The bacterial toxin ParE, here from a Micrococcales species, offers a binder a surface of two characters. Helix residues V12, L15, I19, V37, I41 and L45 and strand residues V5 and F7 make greasy patches that reward nonpolar side chains. Among them sit charged and polar groups: R4, R34, R39 and K85 on the basic side, D16 and D42 on the acidic side, with N38 in the middle. A good binder has to cover the grease without stranding those polar groups. The binder here is a nanobody, which can reach the site with three loops, CDR1, CDR2 and CDR3. Both chains are numbered sequentially from their first residue.

Target, ParE: MTLRVGFHPDAVRELDDAIQWYDQGGQLRGARFRTDVNRVIDRLLEWPESAETIPDAPAGRVFRHAKVPHSHYRLVYYLTDEAVKIVAIAHERRMPLYWSGRD

Starting nanobody: QVQLQESGGGLVQAGGSLRLSCAASRSIFWLMVVNWYRQPPGMQRELVATIKFIVDFNYADSVKGRFTISRDRARNTVYLQMNSLKPEDTGVYYCNAQLELFGKDEEEDYWGQGTQVTVSS

Folding the sequences together gives this model.
């Protein structure tokens, strides 16, 4: 009934890097970013198909992205019957689909 | 690498309360599934409580209604509030943190050193 949350190792690294970046702007900035990421994930666990689909993504999966408020990042994910699979914490200036080789 | 440090254990009379803390060395801790285990004297380690991500809590039947697991993301800390303690709650309490990864065959799995809880009659 409840979906699990799984992460690609590269997404974990990206998330850690993003938090460190925001912490340089003040400790409250990193804490706020973590809170906003949590809220996005909570929403996806409740409404897994609520985020926009990503066109031109690799065949065989429907990739979606959800904006993290007050930030330059989006969560990129796909769904299985059992889980929300987070493939990237993508900065909006990164090359489109740079994460497409992650499975 | 994530290092976990438990604290808050001690000696308490039956009916009393303790709050255990599990502090982590890395900010990634807030994404991890965190478990509290306990090992009673001369017995196997047993699962007490789990907090998955944000809203998914689970408790062993023996502690339901008495123990509450919670997370303070700003402090990279998970708590176990233990109320109405009984002598059978005596044991070494361990914090365990796991991160579910895909695209690899391994999970990351970390343990603290444990903190002693002793409940006297």
């Amino acid at each position: 009934m409840t979906l699990r949350v799984g992460f690609h190792p590269d997404a974990v690294r990206e998330l850690d890097d993003a938090i460190q970046w925001y912490d340089q702007g003040g400790q409250l900035r990193g804490a706020r970013f973590r809170t906003d990421v949590n809220r996005v994930i909570d929403r996806l666990l409740e409404w897994p198909e609520s985020a926009e689909t990503i066109p031109d993504a690799p065949a065989g999966r429907v990739f979606r992205h959800a904006k993290v408020p007050h930030s330059h990042y989006r969560l990129v994910y796909y769904l299985t019957d059992e889980a929300v699979k987070i493939v990237a914490i993508a900065h909006e200036r990164r090359m489109p689909l740079y994460w497409s080789g992650r499975d | 690498q994530v290092q976990l440090q438990e604290s808050g254990g001690g000696l308490v009379q039956a009916g009393g309360s303790l709050r255990l803390s599990c502090a982590a060395s890395r900010s990634i801790f807030w994404l991890m599934v965190v478990n509290w285990y306990r090992q009673p004297p001369g017995m196997q380690r047993e699962l007490v409580a789990t907090i998955k991500f944000i809203v998914d809590f689970n408790y062993a039947d023996s502690v339901k209604g008495r123990f509450t697991i919670s997370r303070d993301r700003a402090r990279n800390t998970v708590y176990l509030q233990m109320n109405s303690l009984k002598p059978e709650d005596t044991g070494v309490y361990y914090c365990n943190a796991q991160l579910e990864l895909f695209g690899k065959d391994e999970e990351e799995d970390y343990w603290g050193q444990g903190t002693q809880v002793t409940v006297s009659s």

Everything below is computed, structures and outcomes alike: the verdicts come from a model's view of the interface, and nothing has been measured.

In the starting model, binder residues W30 and L31 in CDR1 cover the helices, F53 and I54 in CDR2 reach N38 and I41, and CDR3 runs beside the target's F7 strand. There, E100 pairs with R4 and F102 lies across a broad patch from G6 to V87. Each design below changes one or two residues of the current baseline, which is the best design so far.

Model output for L101V: essentially unaltered predicted binding to the target. L101 is in CDR3, where it packs against the target's F7 and P9. Valine keeps the contact with P9 but loses the one with F7, probably because it is shorter. Both side chains are nonpolar, which may be why the swap costs so little. The baseline stays as it was.

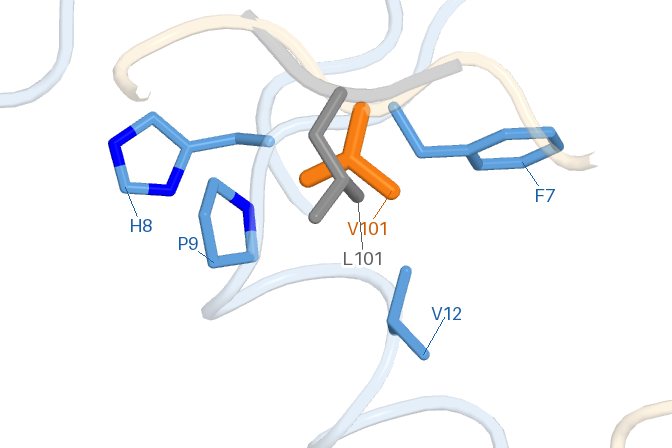
L101V in CDR3, with the old side chain in gray, the new one in orange and target residues F7, H8, P9 and V12 in blue. Each close-up shows one of several predicted models, with close polar atoms joined by dashes; the description keeps to bonds found in a majority of the models.

Bottom line on I54T + F102R: poorer predicted binding than the baseline. I54, in CDR2, packs on N38. F102, in CDR3, packs on G6, F7, H8, K85, I86, V87 and D103 of the target, and its backbone hydrogen-bonds with that of F7. The model can't place either new side chain with confidence, so the new contacts are unknown. A plausible reason for the drop is that arginine brings a positive charge to a spot where an aromatic ring had covered nonpolar surface beside the basic K85. The two mutations came together, so their shares can't be separated. The baseline is unchanged.

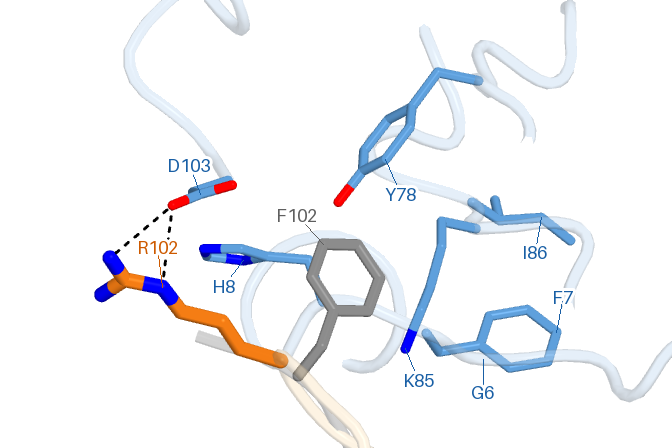
F102R in CDR3, shown with target residues G6, F7, H8, Y78, K85, I86 and D103.

Summary line: L101H + F102R and predicted binding to the target. Direction: downward. These neighbors in CDR3 both start as nonpolar side chains, L101 against F7 and P9, F102 across the wider patch around F7 and K85. Neither replacement gets a reliable position in the model. Histidine and arginine are both more polar than what they replace, which likely suits this surface less well, though the pair doesn't show which one matters more. The baseline stays put.

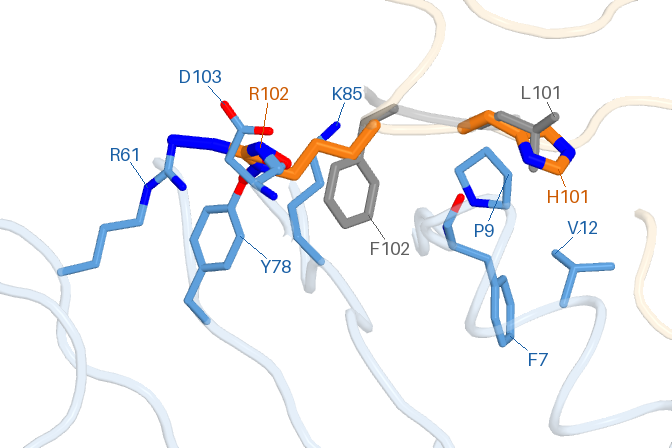
L101H and F102R in CDR3, shown with target residues F7, P9, V12, R61, Y78, K85 and D103.

Model output for W30F: greatly improved predicted binding to the target. W30 sits in CDR1 and packs on L15, I19, R34, V37 and N38. Phenylalanine gives up L15 but keeps the other four, and its backbone gains a hydrogen bond to N38. CDR2 gains contacts too: F53 now packs on N38, while I54 packs on R39 and makes a backbone hydrogen bond to D42. One reading is that the smaller ring stays aromatic and nonpolar while letting the neighboring loops fit more closely. W30F is carried forward, and every design from here on is built on it.

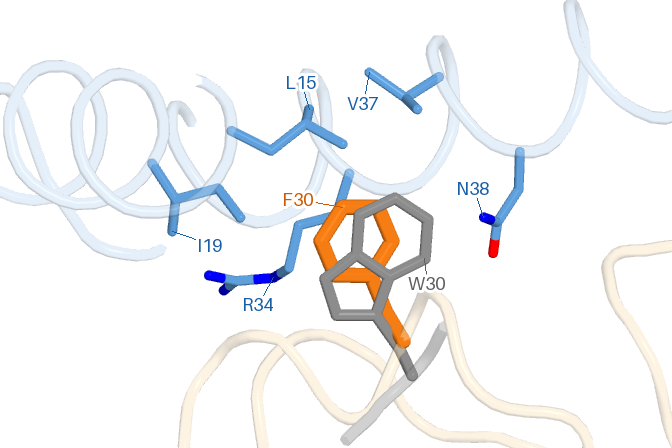
W30F in CDR1, shown with target residues L15, I19, R34, V37 and N38.

Bottom line on F53R: poorer predicted binding. In the new baseline, F53 in CDR2 packs on V5, N38, I41 and L45 of the target. Arginine finds polar partners, a salt bridge with D42 and a hydrogen bond to N38, but it no longer touches V5, I41 or L45. Nearby, I54 loses its contacts with R39 and D42. The new charge pairing apparently doesn't repay the nonpolar cover that is lost. The baseline keeps F53.

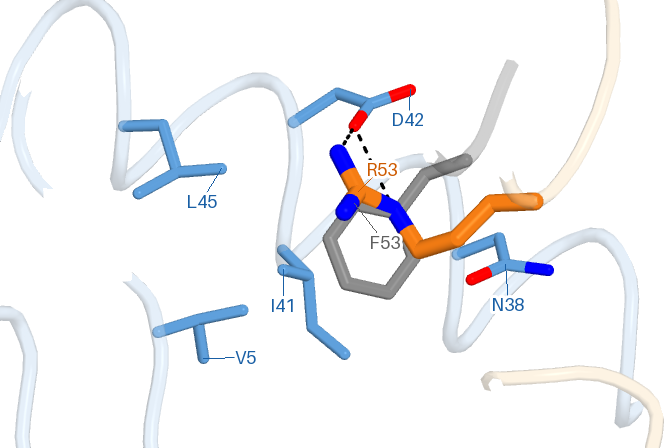
F53R in CDR2, shown with target residues V5, N38, I41, D42 and L45.

Summary line: F30L + F102M and predicted binding to the target. Direction: downward, and by a large margin. F30, in CDR1, packs on I19, R34, V37 and N38, while F102, in CDR3, covers the patch from G6 to V87 along with Y78 and D103. Leucine and methionine are nonpolar too, but neither is aromatic, and the model places neither with confidence. The result hints that grease alone isn't enough at these positions, without saying which ring is missed more. The baseline is kept.

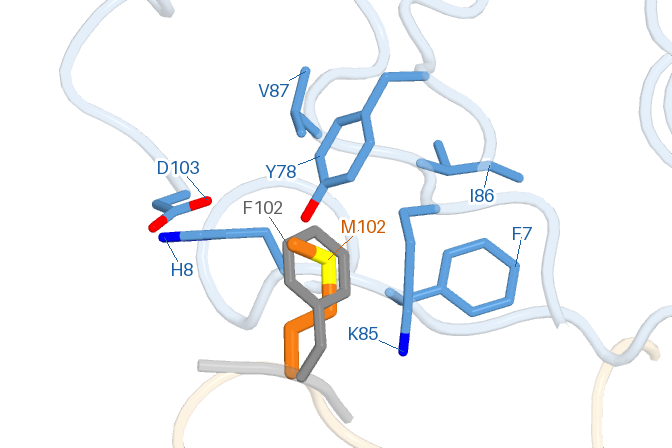
F102M in CDR3, shown with target residues F7, H8, Y78, K85, I86, V87 and D103.

Model output for S27M + F30T: severely impaired predicted binding to the target. Both residues are in CDR1. S27 hydrogen-bonds to D16, and F30 packs against the helix residues around V37. The swap reverses the chemistry at both places: methionine's side chain can't make a conventional hydrogen bond to an acid as serine's can, and threonine is too small to cover what a phenylalanine ring covers. Neither new side chain has a dependable pose, and the two effects can't be told apart. The baseline doesn't move.

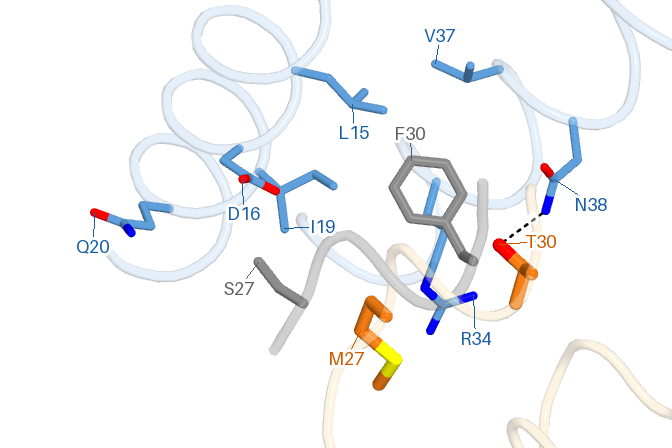
S27M and F30T in CDR1, shown with target residues L15, D16, I19, Q20, R34, V37 and N38.

Bottom line on I28T: poorer predicted binding. I28, in CDR1, packs on V12 and D16. Threonine still touches both and adds L15, so the local contacts don't account for the drop. The visible losses are in CDR2, where I54 no longer reaches N38 or R39 and V55 loses its backbone hydrogen bond to D42. Why a change in CDR1 should go with that is unclear. The baseline keeps I28.

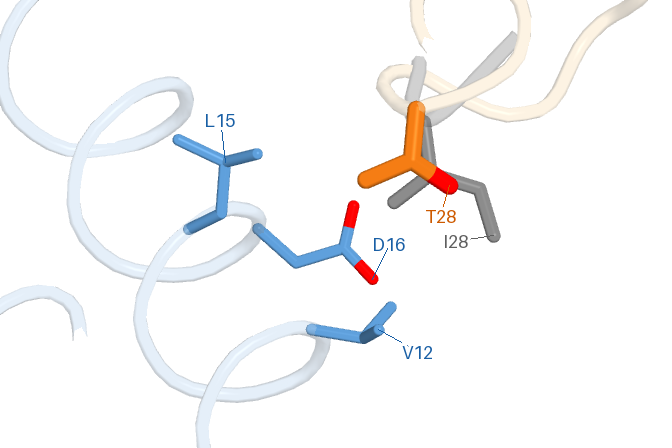
I28T in CDR1, shown with target residues V12, L15 and D16.

Summary line: I54P and predicted binding to the target. Direction: downward. In CDR2, I54 packs on N38, R39 and D42 and makes a backbone hydrogen bond to D42. Proline keeps D42 and picks up L45, but loses N38, R39 and the hydrogen bond. V55 beside it loses its own backbone bond to D42. Proline's rigid ring probably doesn't suit this stretch of the loop. The baseline keeps I54.

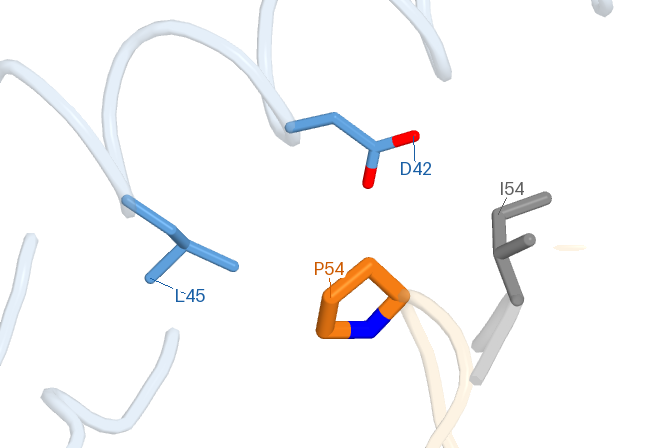
I54P in CDR2, with the old binder laid onto the new pose, shown with target residues D42 and L45.

Model output for E100I + F102Q: severely impaired predicted binding to the target. Both residues are in CDR3. E100 forms a salt bridge with R4, and F102 covers the patch around F7 and K85. Isoleucine has no charge to offer R4, and glutamine puts a polar group where an aromatic ring had been, so each position probably loses the character it needs. The model is unsure where either side chain goes, and the pair doesn't divide the blame. The baseline is unchanged.

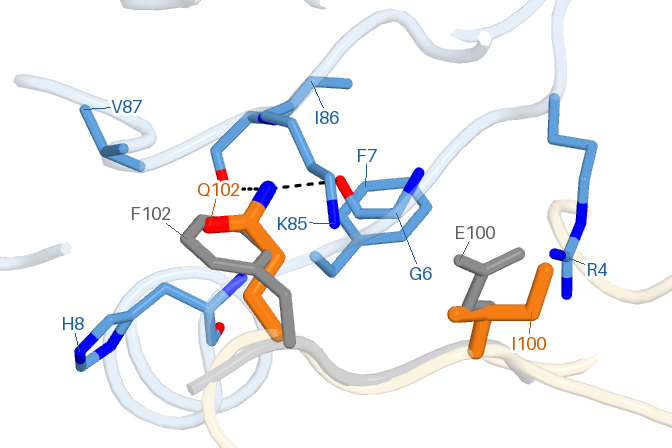
E100I and F102Q in CDR3, shown with target residues R4, G6, F7, H8, K85, I86 and V87.

Bottom line on V55G: poorer predicted binding. V55, in CDR2, meets the target only through a backbone hydrogen bond to D42. Glycine has a backbone too, yet the bond disappears, and I54 next door lets go of N38 and R39. Glycine's greater flexibility may leave this part of the loop less well held. The baseline keeps V55.

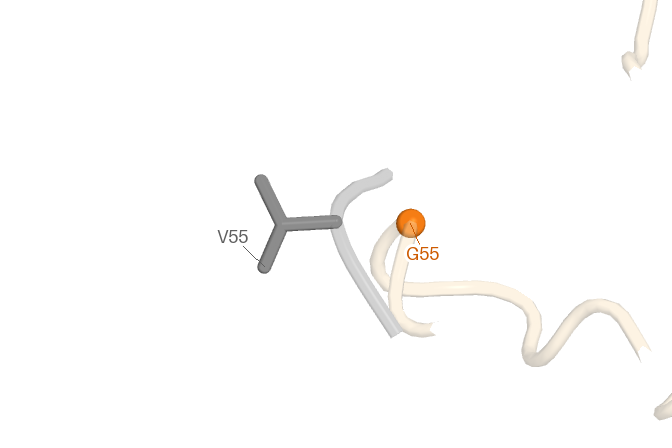
V55G in CDR2, with the old binder laid onto the new pose; no target residue lies close enough to be drawn.

Summary line: F53S + L101E and predicted binding to the target. Direction: steeply downward. F53 in CDR2 packs on V5, N38, I41 and L45, and L101 in CDR3 packs on F7. Serine is too small and polar to replace the ring, and glutamate sets a negative charge against a nonpolar neighbor. Neither has a settled position in the model, and their separate costs remain unknown. The baseline is kept.

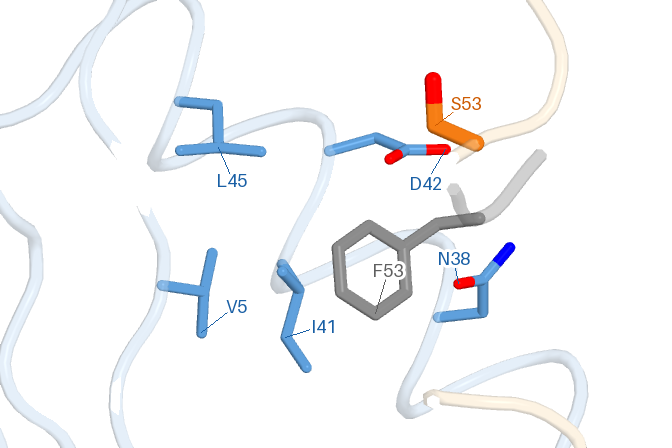
F53S in CDR2, shown with target residues V5, N38, I41, D42 and L45.

Model output for I28T + E107D: improved predicted binding to the target. T28 in CDR1 packs on V12 and D16, just as I28 does. Position 107, in CDR3, has no steady contact with the target before or after, and both its side chains are acidic. Elsewhere, the binder's D105 gains a contact with P9 and R73 loses a backbone hydrogen bond to R34. These small shifts don't explain the gain. I28T did worse by itself and E107D hasn't been tried alone, so only the pair can be credited. Both mutations join W30F in the baseline.

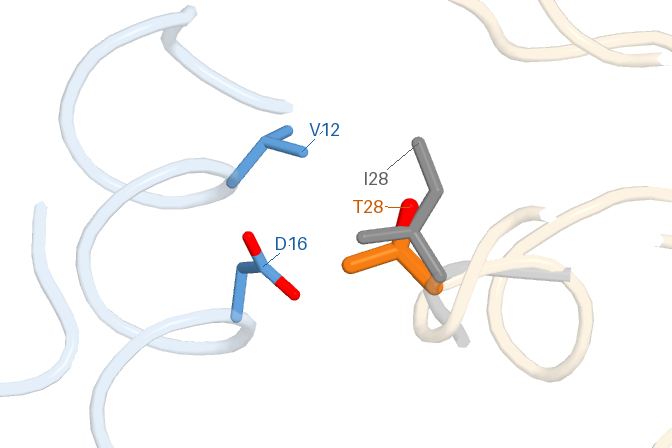
I28T in CDR1, shown with target residues V12 and D16.

Bottom line on K52T + E100D: much poorer predicted binding. K52, in CDR2, only grazes T2 of the target, and threonine makes no steady contact. In CDR3, aspartate keeps the salt bridge with R4 and the backbone pairing with F7, but loses E100's packing on R4 and G6. Aspartate carries the same charge on a shorter side chain, which may be why it covers less. The pairing leaves the cause open. The baseline holds.

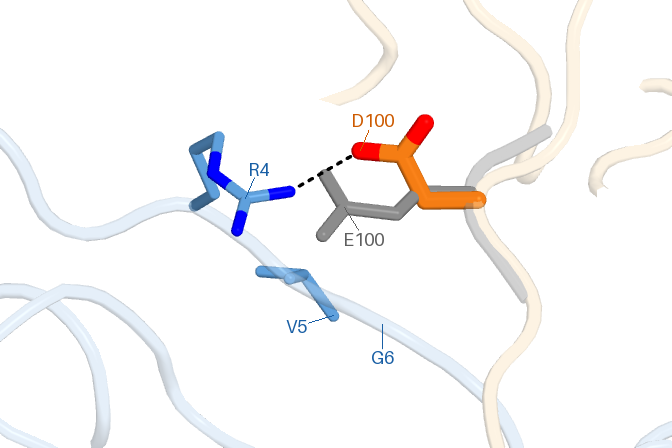
E100D in CDR3, shown with target residues R4, V5 and G6.

Summary line: I54P + D105N and predicted binding to the target. Direction: downward, and far. In CDR2, P54 again gives up N38, R39 and the backbone hydrogen bond to D42. In CDR3, N105 still packs on P9 as D105 did, though without the negative charge. The proline's losses match those of I54P alone, so it is a likely contributor, but the part played by D105N is unknown. The baseline is unchanged.

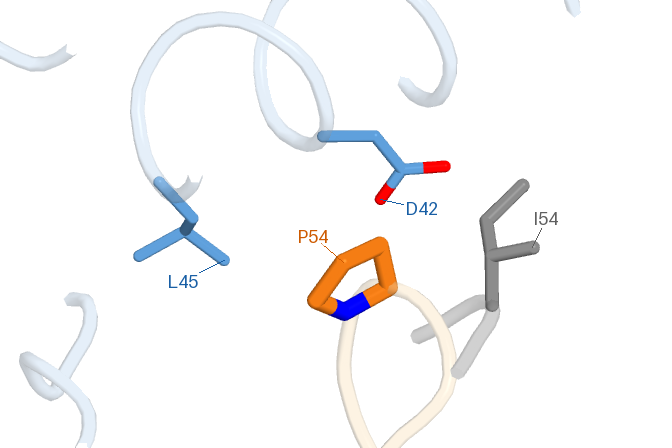
I54P in CDR2, with the old binder laid onto the new pose, shown with target residues D42 and L45.

Model output for E100D + K104S: severely impaired predicted binding to the target. Both residues are in CDR3. D100 keeps the salt bridge with R4, the contact with G6 and the backbone pairing with F7, losing only its packing on R4. Position 104 makes no steady contact either way. F30 and V55 lose their backbone hydrogen bonds to N38 and D42. The contacts at the mutated positions look too similar to explain so large a drop. The baseline stays as it was.

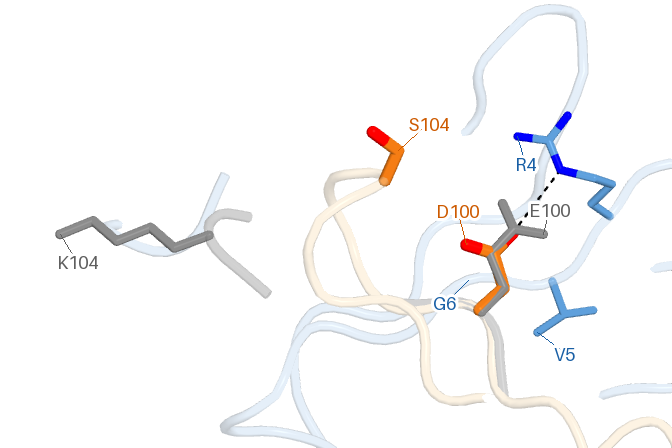
E100D and K104S in CDR3, shown with target residues R4, V5 and G6.

The best design overall is therefore the starting nanobody with W30F + I28T + E107D. It is predicted to bind much better than the start, though the model is only moderately confident in its interface.

Final nanobody: QVQLQESGGGLVQAGGSLRLSCAASRSTFFLMVVNWYRQPPGMQRELVATIKFIVDFNYADSVKGRFTISRDRARNTVYLQMNSLKPEDTGVYYCNAQLELFGKDEDEDYWGQGTQVTVSS

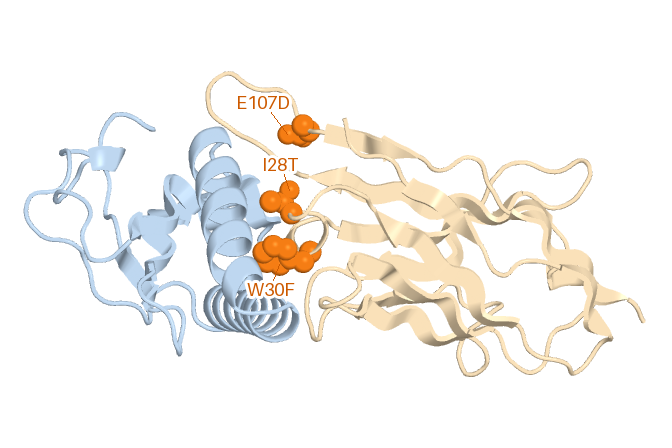
The whole final complex, with the target in pale blue, the nanobody in pale orange and the side chains that differ from the start as orange spheres.

What does this target want from a binder? The predictions favor aromatic rings at three places. At position 30, phenylalanine beats tryptophan against I19, R34, V37 and N38, and the designs with leucine or threonine there do badly, though each carried a second mutation. At position 53, a phenylalanine covers V5, I41 and L45, and arginine alone is worse even with a salt bridge to D42. At position 102, every replacement tried, whether charged, polar or simply not aromatic, appears in a design that loses ground, but never by itself.

Around those rings, the predictions favor a glutamate at 100 facing R4. Both designs with the shorter aspartate fall well behind, so keeping the charge may not be enough, though neither tests it alone. In CDR2, I54 and V55 are best left as they are, since proline at 54 and glycine at 55 each cost predicted binding and contacts with the helix around N38 and D42. Position 101 tolerates a small nonpolar change, while polar or charged residues there appear only in weaker designs. S27 is worth keeping for its hydrogen bond to D16, though the one design that changed it also changed F30.

The habits to avoid are putting charge or polarity over the greasy patches, and trading broad nonpolar cover for a single polar contact. Position 28 adds a caution: threonine there goes with a loss in one design and a gain in another, so a mutation's predicted value can depend on what accompanies it.